# Substitutions in an antibody Fv against a putative pterin dehydratase

The target is putative pterin-4-alpha-carbinolamine dehydratase 2 from Cupriavidus pinatubonensis.

Target sequence: MTPLSPQARATLLAELPGWTDVDNRDAIQKRFTFPDFNAAFAFMTRVAIQAEKADHHPEWFNVYNRVDITLSTHDANGLTQRDIDLAHFIERAAASLRVE

Starting Fv, numbered sequentially along each chain: VH: QVQLVQSGAEVKKPGASVKVSCKASGYTFTDYGMHWVRQAPGQGLEWIGYIYPEYDLPYYNQKFKNRVTMTRDTSTSTAYMELSRLRSEDTAVYYCARYIIDESRENELKFIWGQGTTLTVSS VL: DIQMTQSPSSLSASVGDRVTITCKASQSVKFLGVNLLNWYQQKPGKAPKLLIYAASFLQSGVPSRFSGSGSGTDFTLTISPVQAEDFATYYCQQTPRIPFTFGAGTKLELK

Folding the sequences together gives this model.
């Protein structure tokens, strides 16, 4: 498995708003904030289930209502389509749990 | 080959709603979103939002918060943009646009636009 | 929002000229080493057409007389030599941050 080509990056990253690069890594990251810990944990639970089904897991950190997520494909030493797909699932999961 | 064909021109009164369609011929939806962009008469381009196909996940320009809804129908390869509570300032040409895979050119990615849908909002 | 400032707003040129259009973003548009900046051409009554993506890559089918350069916040579209079919309005657009804002446009007119 190889990292995304320059052409694929140019198109796929343009359709992944709110994600940013990680210094000195071929990875993307985003911070998610929820109303409380229950919502943040429910979000993480949803993502964990999908990650296991996809056999592709995030690097993440949680404190209270905040979840920091980093995506990269270790077998490829970089960013792949699997990271893009999981990022979009994460966005859907976050949208369903972000109650204001 | 692949084209984005939009619904026809609309004339609406202030306060009404409009739903514009954009049909993609010659392919099934892929991992790329459908963007919506508008252009008021004599003005530049304004991005409205896009919808990612796999999860029907919309991303909106906050300028249109609570007035825009983007949806799709996979069975007809058609995307929709609905704009509610119309004002005269919403008078514009509305475009859909997306990446497609051009199979006749060794599966190159190509960004294409629909022909535009003219919306006139007047009392 | 990232503000996109294009200059000039219009210019006149003759067929055969070299034309340069600039676009400045209020924040960097670089993401993972890719400058997420597009250039579009639009003729009256027609939909825009993508010319250049990621600051410097030509869309398939676009003539090599079009070129893009720049990094971070400052970008340039160059047309050399200008042909009769190039008289149109040109827009830049950034895509790392929603809303994906466009520049106000640059109208290229026949002198």
């Amino acid at each position: 498995m190889t990292p995304l080509s320059p052409q694929a990056r140019a198109t796929l990253l343009a359709e992944l708003p709110g994600w940013t690069d990680v210094d000195n890594r071929d990875a993307i990251q985003k911070r998610f904030t929820f109303p409380d810990f229950n919502a943040a944990f429910a979000f993480m639970t949803r993502v964990a289930i999908q990650a296991e089904k996809a056999d592709h897991h995030p690097e993440w950190f949680n404190v209270y209502n905040r979840v920091d997520i980093t995506l990269s494909t270790h077998d490829a030493n970089g960013l792949t389509q699997r990271d893009i797909d999981l990022a979009h699932f994460i966005e859907r999961a976050a949208a369903s749990l972000r109650v204001e | 080959q692949v084209q984005l064909v939009q619904s026809g021109a609309e004339v609406k009164k202030p306060g009404a709603s409009v739903k514009v369609s954009c049909k993609a011929s010659g392919y099934t939806f892929t991992d790329y979103g459908m963007h919506w962009v508008r252009q008021a008469p004599g003005q530049g381009l304004e991005w409205i939002g896009y919808i990612y196909p796999e999860y029907d996940l919309p991303y909106y320009n906050q300028k249109f918060k609570n007035r825009v809804t983007m949806t799709r129908d996979t069975s007809t390869s058609t995307a929709y943009m609905e704009l509610s509570r119309l004002r005269s300032e919403d008078t514009a040409v509305y475009y859909c646009a997306r990446y497609i895979i051009d199979e006749s050119r060794e599966n190159e990615l190509k960004f294409i636009w629909g022909q535009g849908t003219t919306l006139t909002v007047s009392s | 929002d990232i503000q996109m400032t294009q200059s000039p707003s219009s210019l006149s040129a003759s067929v055969g000229d070299r034309v340069t259009i600039t676009c400045k973003a209020s924040q960097s548009v670089k993401f993972l080493g890719v400058n997420l900046l597009n250039w579009y051409q639009q003729k009256p009554g027609k939909a825009p057409k993508l010319l250049i993506y990621a600051a410097s890559f030509l869309q398939s089918g676009v003539p090599s007389r079009f070129s893009g350069s720049g990094s971070g916040t400052d970008f340039t579209l160059t047309i050399s030599p200008v042909q009769a079919e190039d008289f149109a309005t040109y827009y830049c657009q950034q895509t790392p941050r929603i809303p994906f804002t466009f520049g106000a446009g640059t109208k290229l007119e026949l002198k």

All structures here are computer models, and every effect on binding is predicted from them rather than measured.

## Trial 1: VL F31->Y

VL F31, in CDR-L1, rests against target L13, W19, T20, D21 and I28. The prediction for VL F31->Y: a better binder, which becomes the working design.

The tyrosine lies against target L13 and A14 and hydrogen bonds to the W19 backbone. Its hydroxyl probably gives the ring a polar anchor on this loop. The pose also shifts, so distant changes, including a new hydrogen bond from VH Y55 to target D85, may contribute.

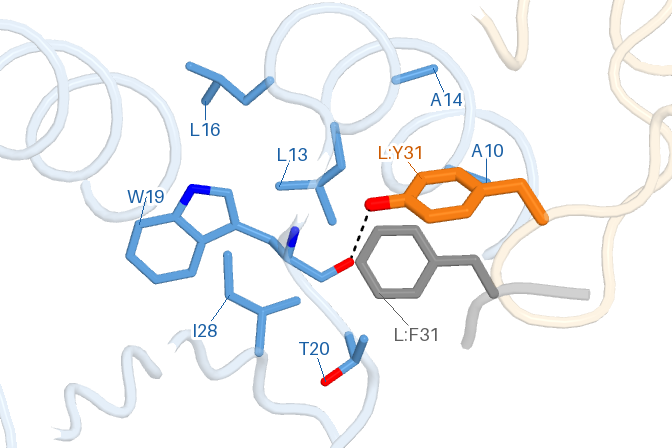
VL F31->Y, with the old side chain gray, the new one orange and target residues including L13, A14 and W19 blue. These views use one predicted model apiece and draw its polar contacts as dashes; the text counts only contacts that most of the models share.

## Trial 2: VH Y55->N + VH L109->K + VL Y53->L

VH Y55, in CDR-H2, hydrogen bonds to target Q50 and D85 and contacts H88, F89 and R92. VH L109, in CDR-H3, touches target A8, T11 and L12, while framework VL Y53 meets target Q7. Incorporating these substitutions is predicted to reduce affinity, so they are dropped.

In a shifted pose, VH N55 moves to target E91, R92 and A95, VH K109 finds no lasting partner, and VL L53 touches target Q7, A10 and T11. Lost aromatic and hydrophobic packing is a plausible cause, but the individual effects cannot be separated.

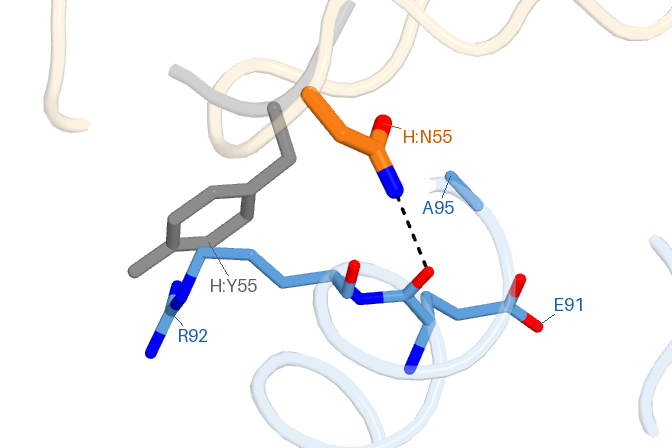
VH Y55->N near target E91, R92 and A95, with the old binder overlaid on the new pose.

## Trial 3: VH I101->V

VH I101, in CDR-H3, contacts target L4 and Q81. The VH I101->V variant's predicted affinity for the target is maintained, and isoleucine stays.

Valine, one carbon smaller, keeps target L4 but no longer reaches Q81. That contact may matter little, or small gains elsewhere may offset it.

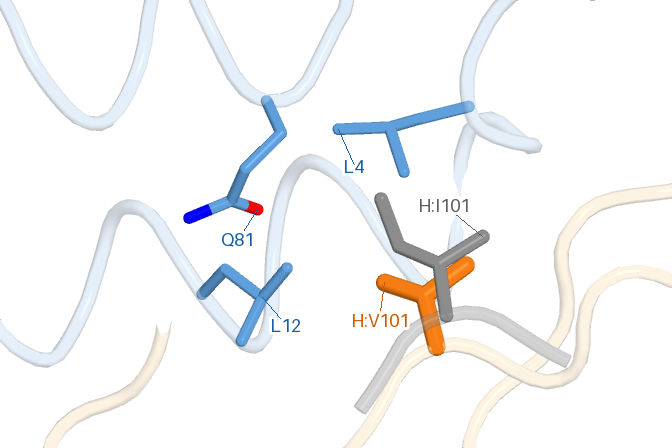
VH I101->V beside target L4, L12 and Q81.

## Trial 4: VL L32->F

VL L32, in CDR-L1, sits against target A10, L13, T20 and D21. Computed affinity after VL L32->F stands about level with that of the working design, which keeps leucine.

Phenylalanine holds the same partners and adds target I28. The site apparently has room for a ring but does not reward the extra hydrophobic surface.

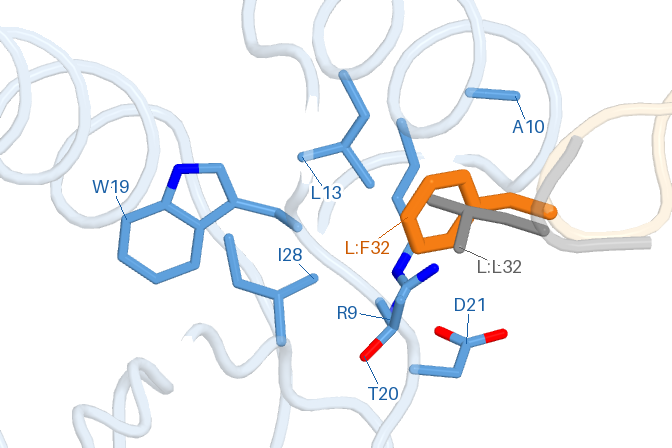
VL L32->F among target A10, L13, T20, D21 and I28.

## Trial 5: VH E54->K + VH L109->V + VL I98->F

VH E54, in CDR-H2, only grazes target D85. VH L109 contacts target A8, T11 and L12, and VL I98, in CDR-L3, has no consistent partner. As far as binding the target goes, this combination is predicted to be beneficial, and all three substitutions enter the working design.

VH K54 forms a salt bridge with target D85, VL F98 reaches target E15 and P17, and VH V109 keeps only target A8. Turning like charges into an attractive pair and filling a gap with a ring could both help, though neither is tested alone.

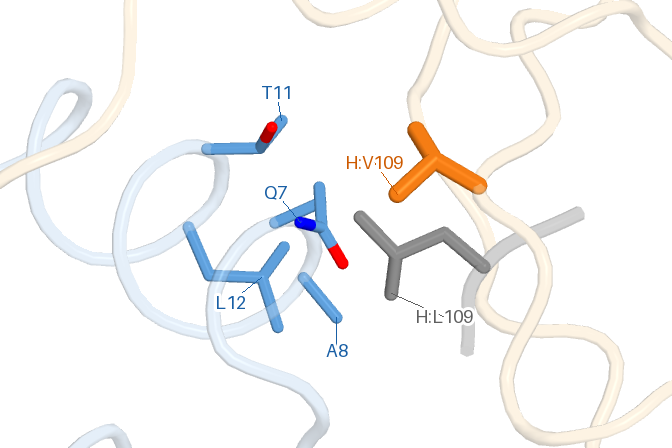
VH L109->V beside target Q7, A8, T11 and L12.

## Trial 6: VL Y31->F

VL Y31 touches target A10, L13 and A14 and hydrogen bonds to the W19 backbone. VL Y31->F: a worse binder in the model, so tyrosine stays.

Phenylalanine returns to target L13, W19, T20, D21 and I28, and the pose shifts. This mirrors trial 1 in a different background, strengthening the inference that the hydroxyl's hydrogen bond is worth more than the alternative packing.

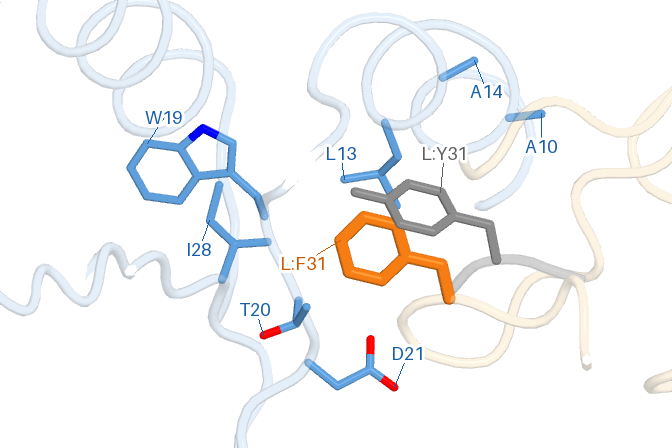
VL Y31->F with target A10, L13, A14, W19, T20, D21 and I28.

## Trial 7: VH I101->V

In the current working design, VH I101 lies against target A8 and L12. Incorporating VH I101->V is not expected to alter affinity appreciably, and it is not adopted.

Valine preserves both contacts. Together with trial 3, this suggests that either branched hydrophobic side chain is sufficient.

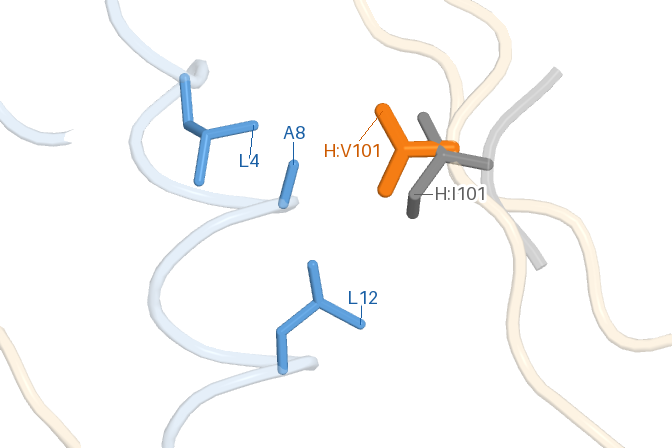
VH I101->V near target L4, A8 and L12.

## Trial 8: VH Y50->R

VH Y50, in CDR-H2, hydrogen bonds to target E15 and leans on E15 and H88. The VH Y50->R variant's modelled affinity for the target decreases, so tyrosine is retained.

Arginine makes a salt bridge with target E15 and hydrogen bonds to its backbone and to H88, which looks favorable on paper. However, packing against target H88 disappears, and VH L57 loses target E91. The new polar bonds may not repay those losses and the cost of stripping water from a charged group.

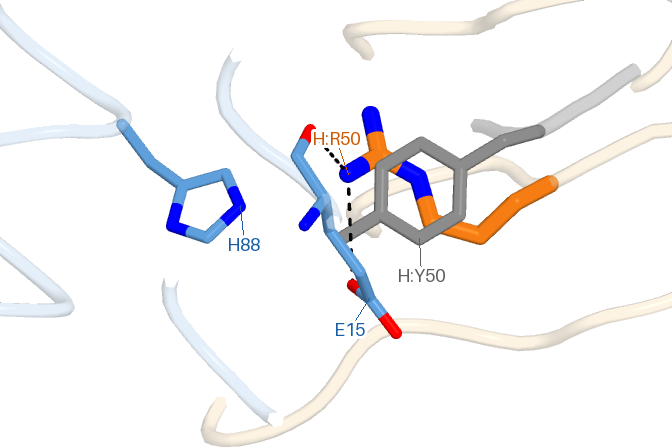
VH Y50->R with target E15 and H88.

## Trial 9: VH Y52->N

VH Y52, also in CDR-H2, rests on target H88. Predicted affinity after VH Y52->N stands roughly level with that of the working design, which is unchanged.

Asparagine still touches target H88 and adds a hydrogen bond to it, while VH Y50 loses its bond to target E15 and its packing against H88. The gains and losses may cancel.

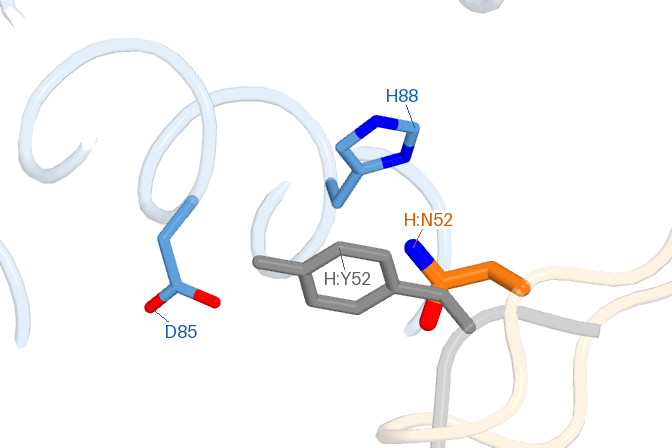
VH Y52->N beside target D85 and H88.

## Trial 10: VH Y55->F

VH Y55 lies along target D85, H88, F89 and R92 and hydrogen bonds to D85. As far as predicted binding goes, VH Y55->F is detrimental, and it is set aside.

Phenylalanine keeps most of the packing and makes a backbone hydrogen bond to target R92, but cannot bond to D85. VH K54 also loses its packing against target D85. Since only the hydroxyl is removed, it likely helps secure this loop against the helix.

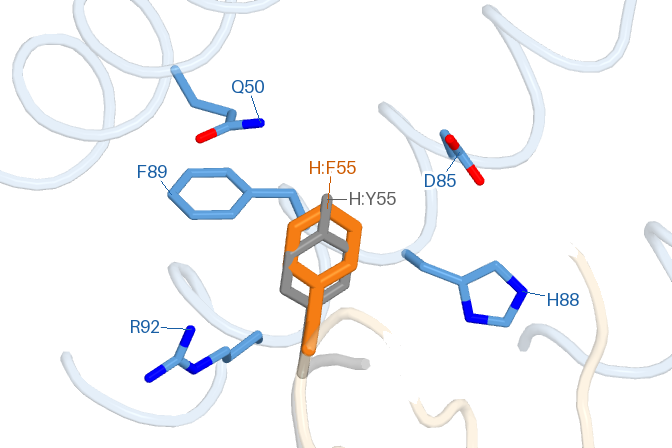
VH Y55->F with target Q50, D85, H88, F89 and R92.

## Trial 11: VH D31->H

VH D31, in CDR-H1, hydrogen bonds through its backbone to target Q81. VH D31->H: essentially no change in computed binding, and aspartate remains.

Histidine makes the same bond. A main-chain contact needs no particular side chain, which probably explains the tolerance.

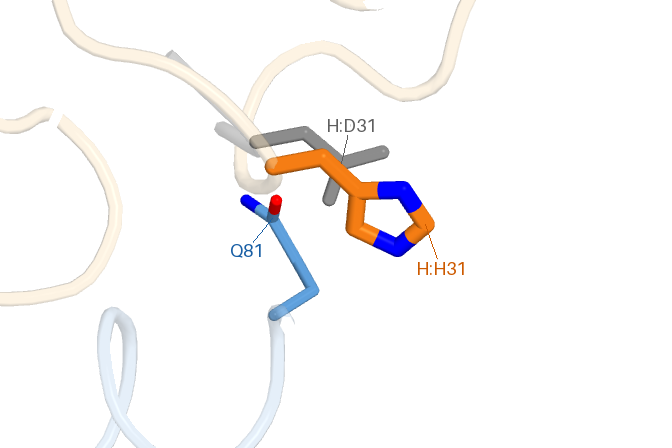
VH D31->H next to target Q81.

## Trial 12: VH D56->W

VH D56, in CDR-H2, makes only glancing contact with target R92. Incorporating VH D56->W is predicted to leave affinity about the same, so it is not carried forward.

The new residue hydrogen bonds to target R92 through its backbone. Its large ring finds no target surface to rest on and seems to add little.

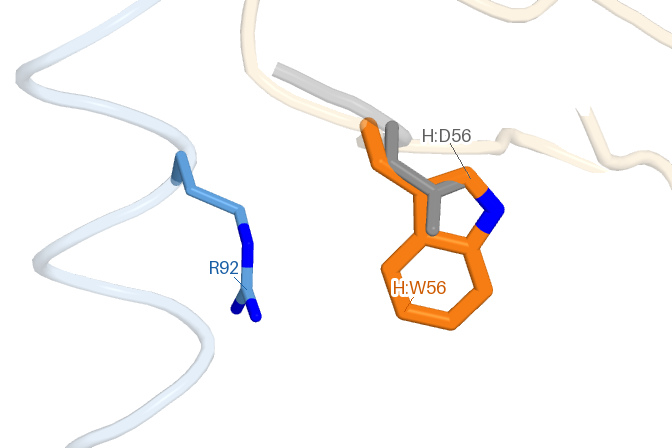
VH D56->W near target R92.

## Trial 13: VH V109->M + VL Y31->G + VL F98->A

VH V109 touches target A8, and VL F98 covers target E15 and P17. VL Y31 contacts target A10, L13 and A14 and bonds to the W19 backbone. This triple variant's predicted affinity for the target decreases, and none of the substitutions is kept.

VH M109 adds target T11, but VL G31 only brushes target A10 and VL A98 has no stable contact. Removing both rings probably outweighs anything methionine offers. That fits the earlier results at VL 31, although this trial cannot apportion the loss.

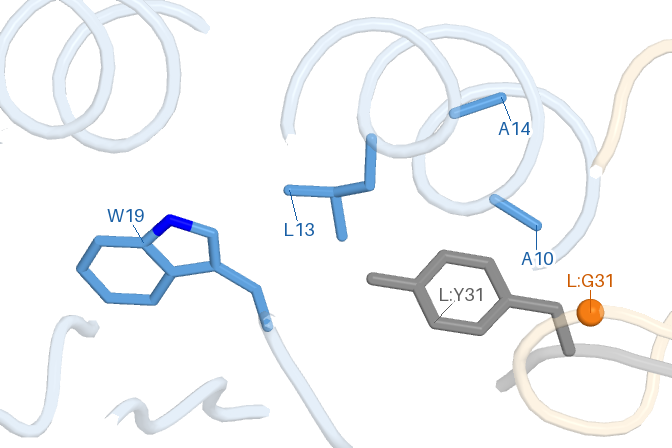
VL Y31->G with target A10, L13, A14 and W19.

## Trial 14: VL L32->K

VL L32 contacts target A10, L13 and D21. Predicted affinity after VL L32->K stands slightly above that of the working design, and lysine is adopted.

Lysine retains those contacts, adds a salt bridge with target D21 and hydrogen bonds to the W19 backbone. Its hydrocarbon stem seems to stand in for leucine while its charge offers what phenylalanine could not. VL Y31 switches its hydrogen bond from target W19 to the L13 backbone, so part of the change is an exchange, perhaps why the gain is small.

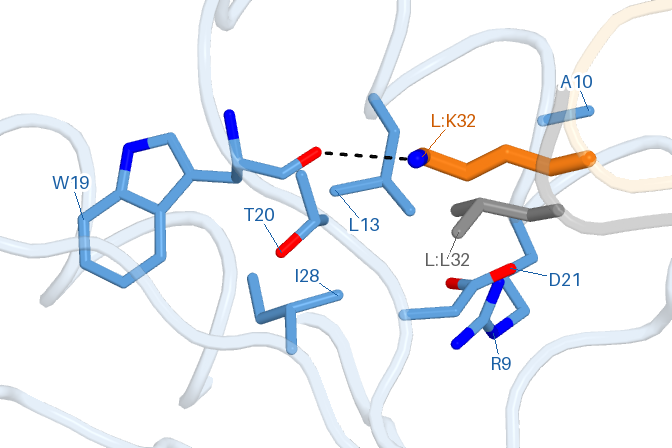
VL L32->K among target A10, L13, W19 and D21.

## The best design and what the target wants

The best design comes from trial 14: VH: QVQLVQSGAEVKKPGASVKVSCKASGYTFTDYGMHWVRQAPGQGLEWIGYIYPKYDLPYYNQKFKNRVTMTRDTSTSTAYMELSRLRSEDTAVYYCARYIIDESRENEVKFIWGQGTTLTVSS VL: DIQMTQSPSSLSASVGDRVTITCKASQSVKYKGVNLLNWYQQKPGKAPKLLIYAASFLQSGVPSRFSGSGSGTDFTLTISPVQAEDFATYYCQQTPRFPFTFGAGTKLELK

It carries VH E54->K + VH L109->V + VL F31->Y + VL L32->K + VL I98->F. It is predicted to bind far better than the start, and its interface is modelled with confidence.

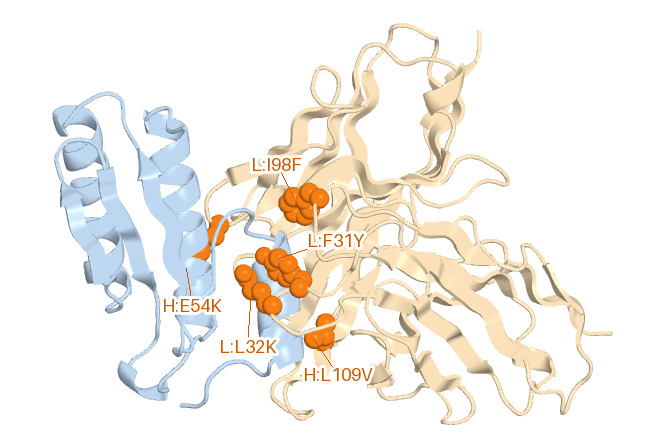
The whole final complex, with the target pale blue, the binder pale orange and side chains that differ from the start as orange spheres.

On one side of the interface, CDR-L1 holds the target helix around A10 to A14 and the loop at W19 to D21. The predictions favor tyrosine at VL 31, where it can both pack and bond to target backbone. They lean slightly toward lysine at VL 32, opposite target D21.

On the other side, CDR-H2 covers the target helix from D85 to R92. The predictions favor tyrosine at VH 55, bonded to target D85, and at VH 50, spanning target E15 and H88. Lysine at VH 54 facing target D85, phenylalanine at VL 98 over target E15 and P17, and valine at VH 109 are supported only as a set. The substitutions tried at VH 31, 52, 56 and 101 make little predicted difference.

The models argue against removing the hydroxyl at VL 31 or VH 55, or trading the VH 50 ring for arginine, even with a salt bridge on offer. Extra bulk at VL 32 or VH 56 brings no clear benefit. What they favor is keeping the anchoring tyrosines and placing lysines beside them, within reach of target D21 and D85.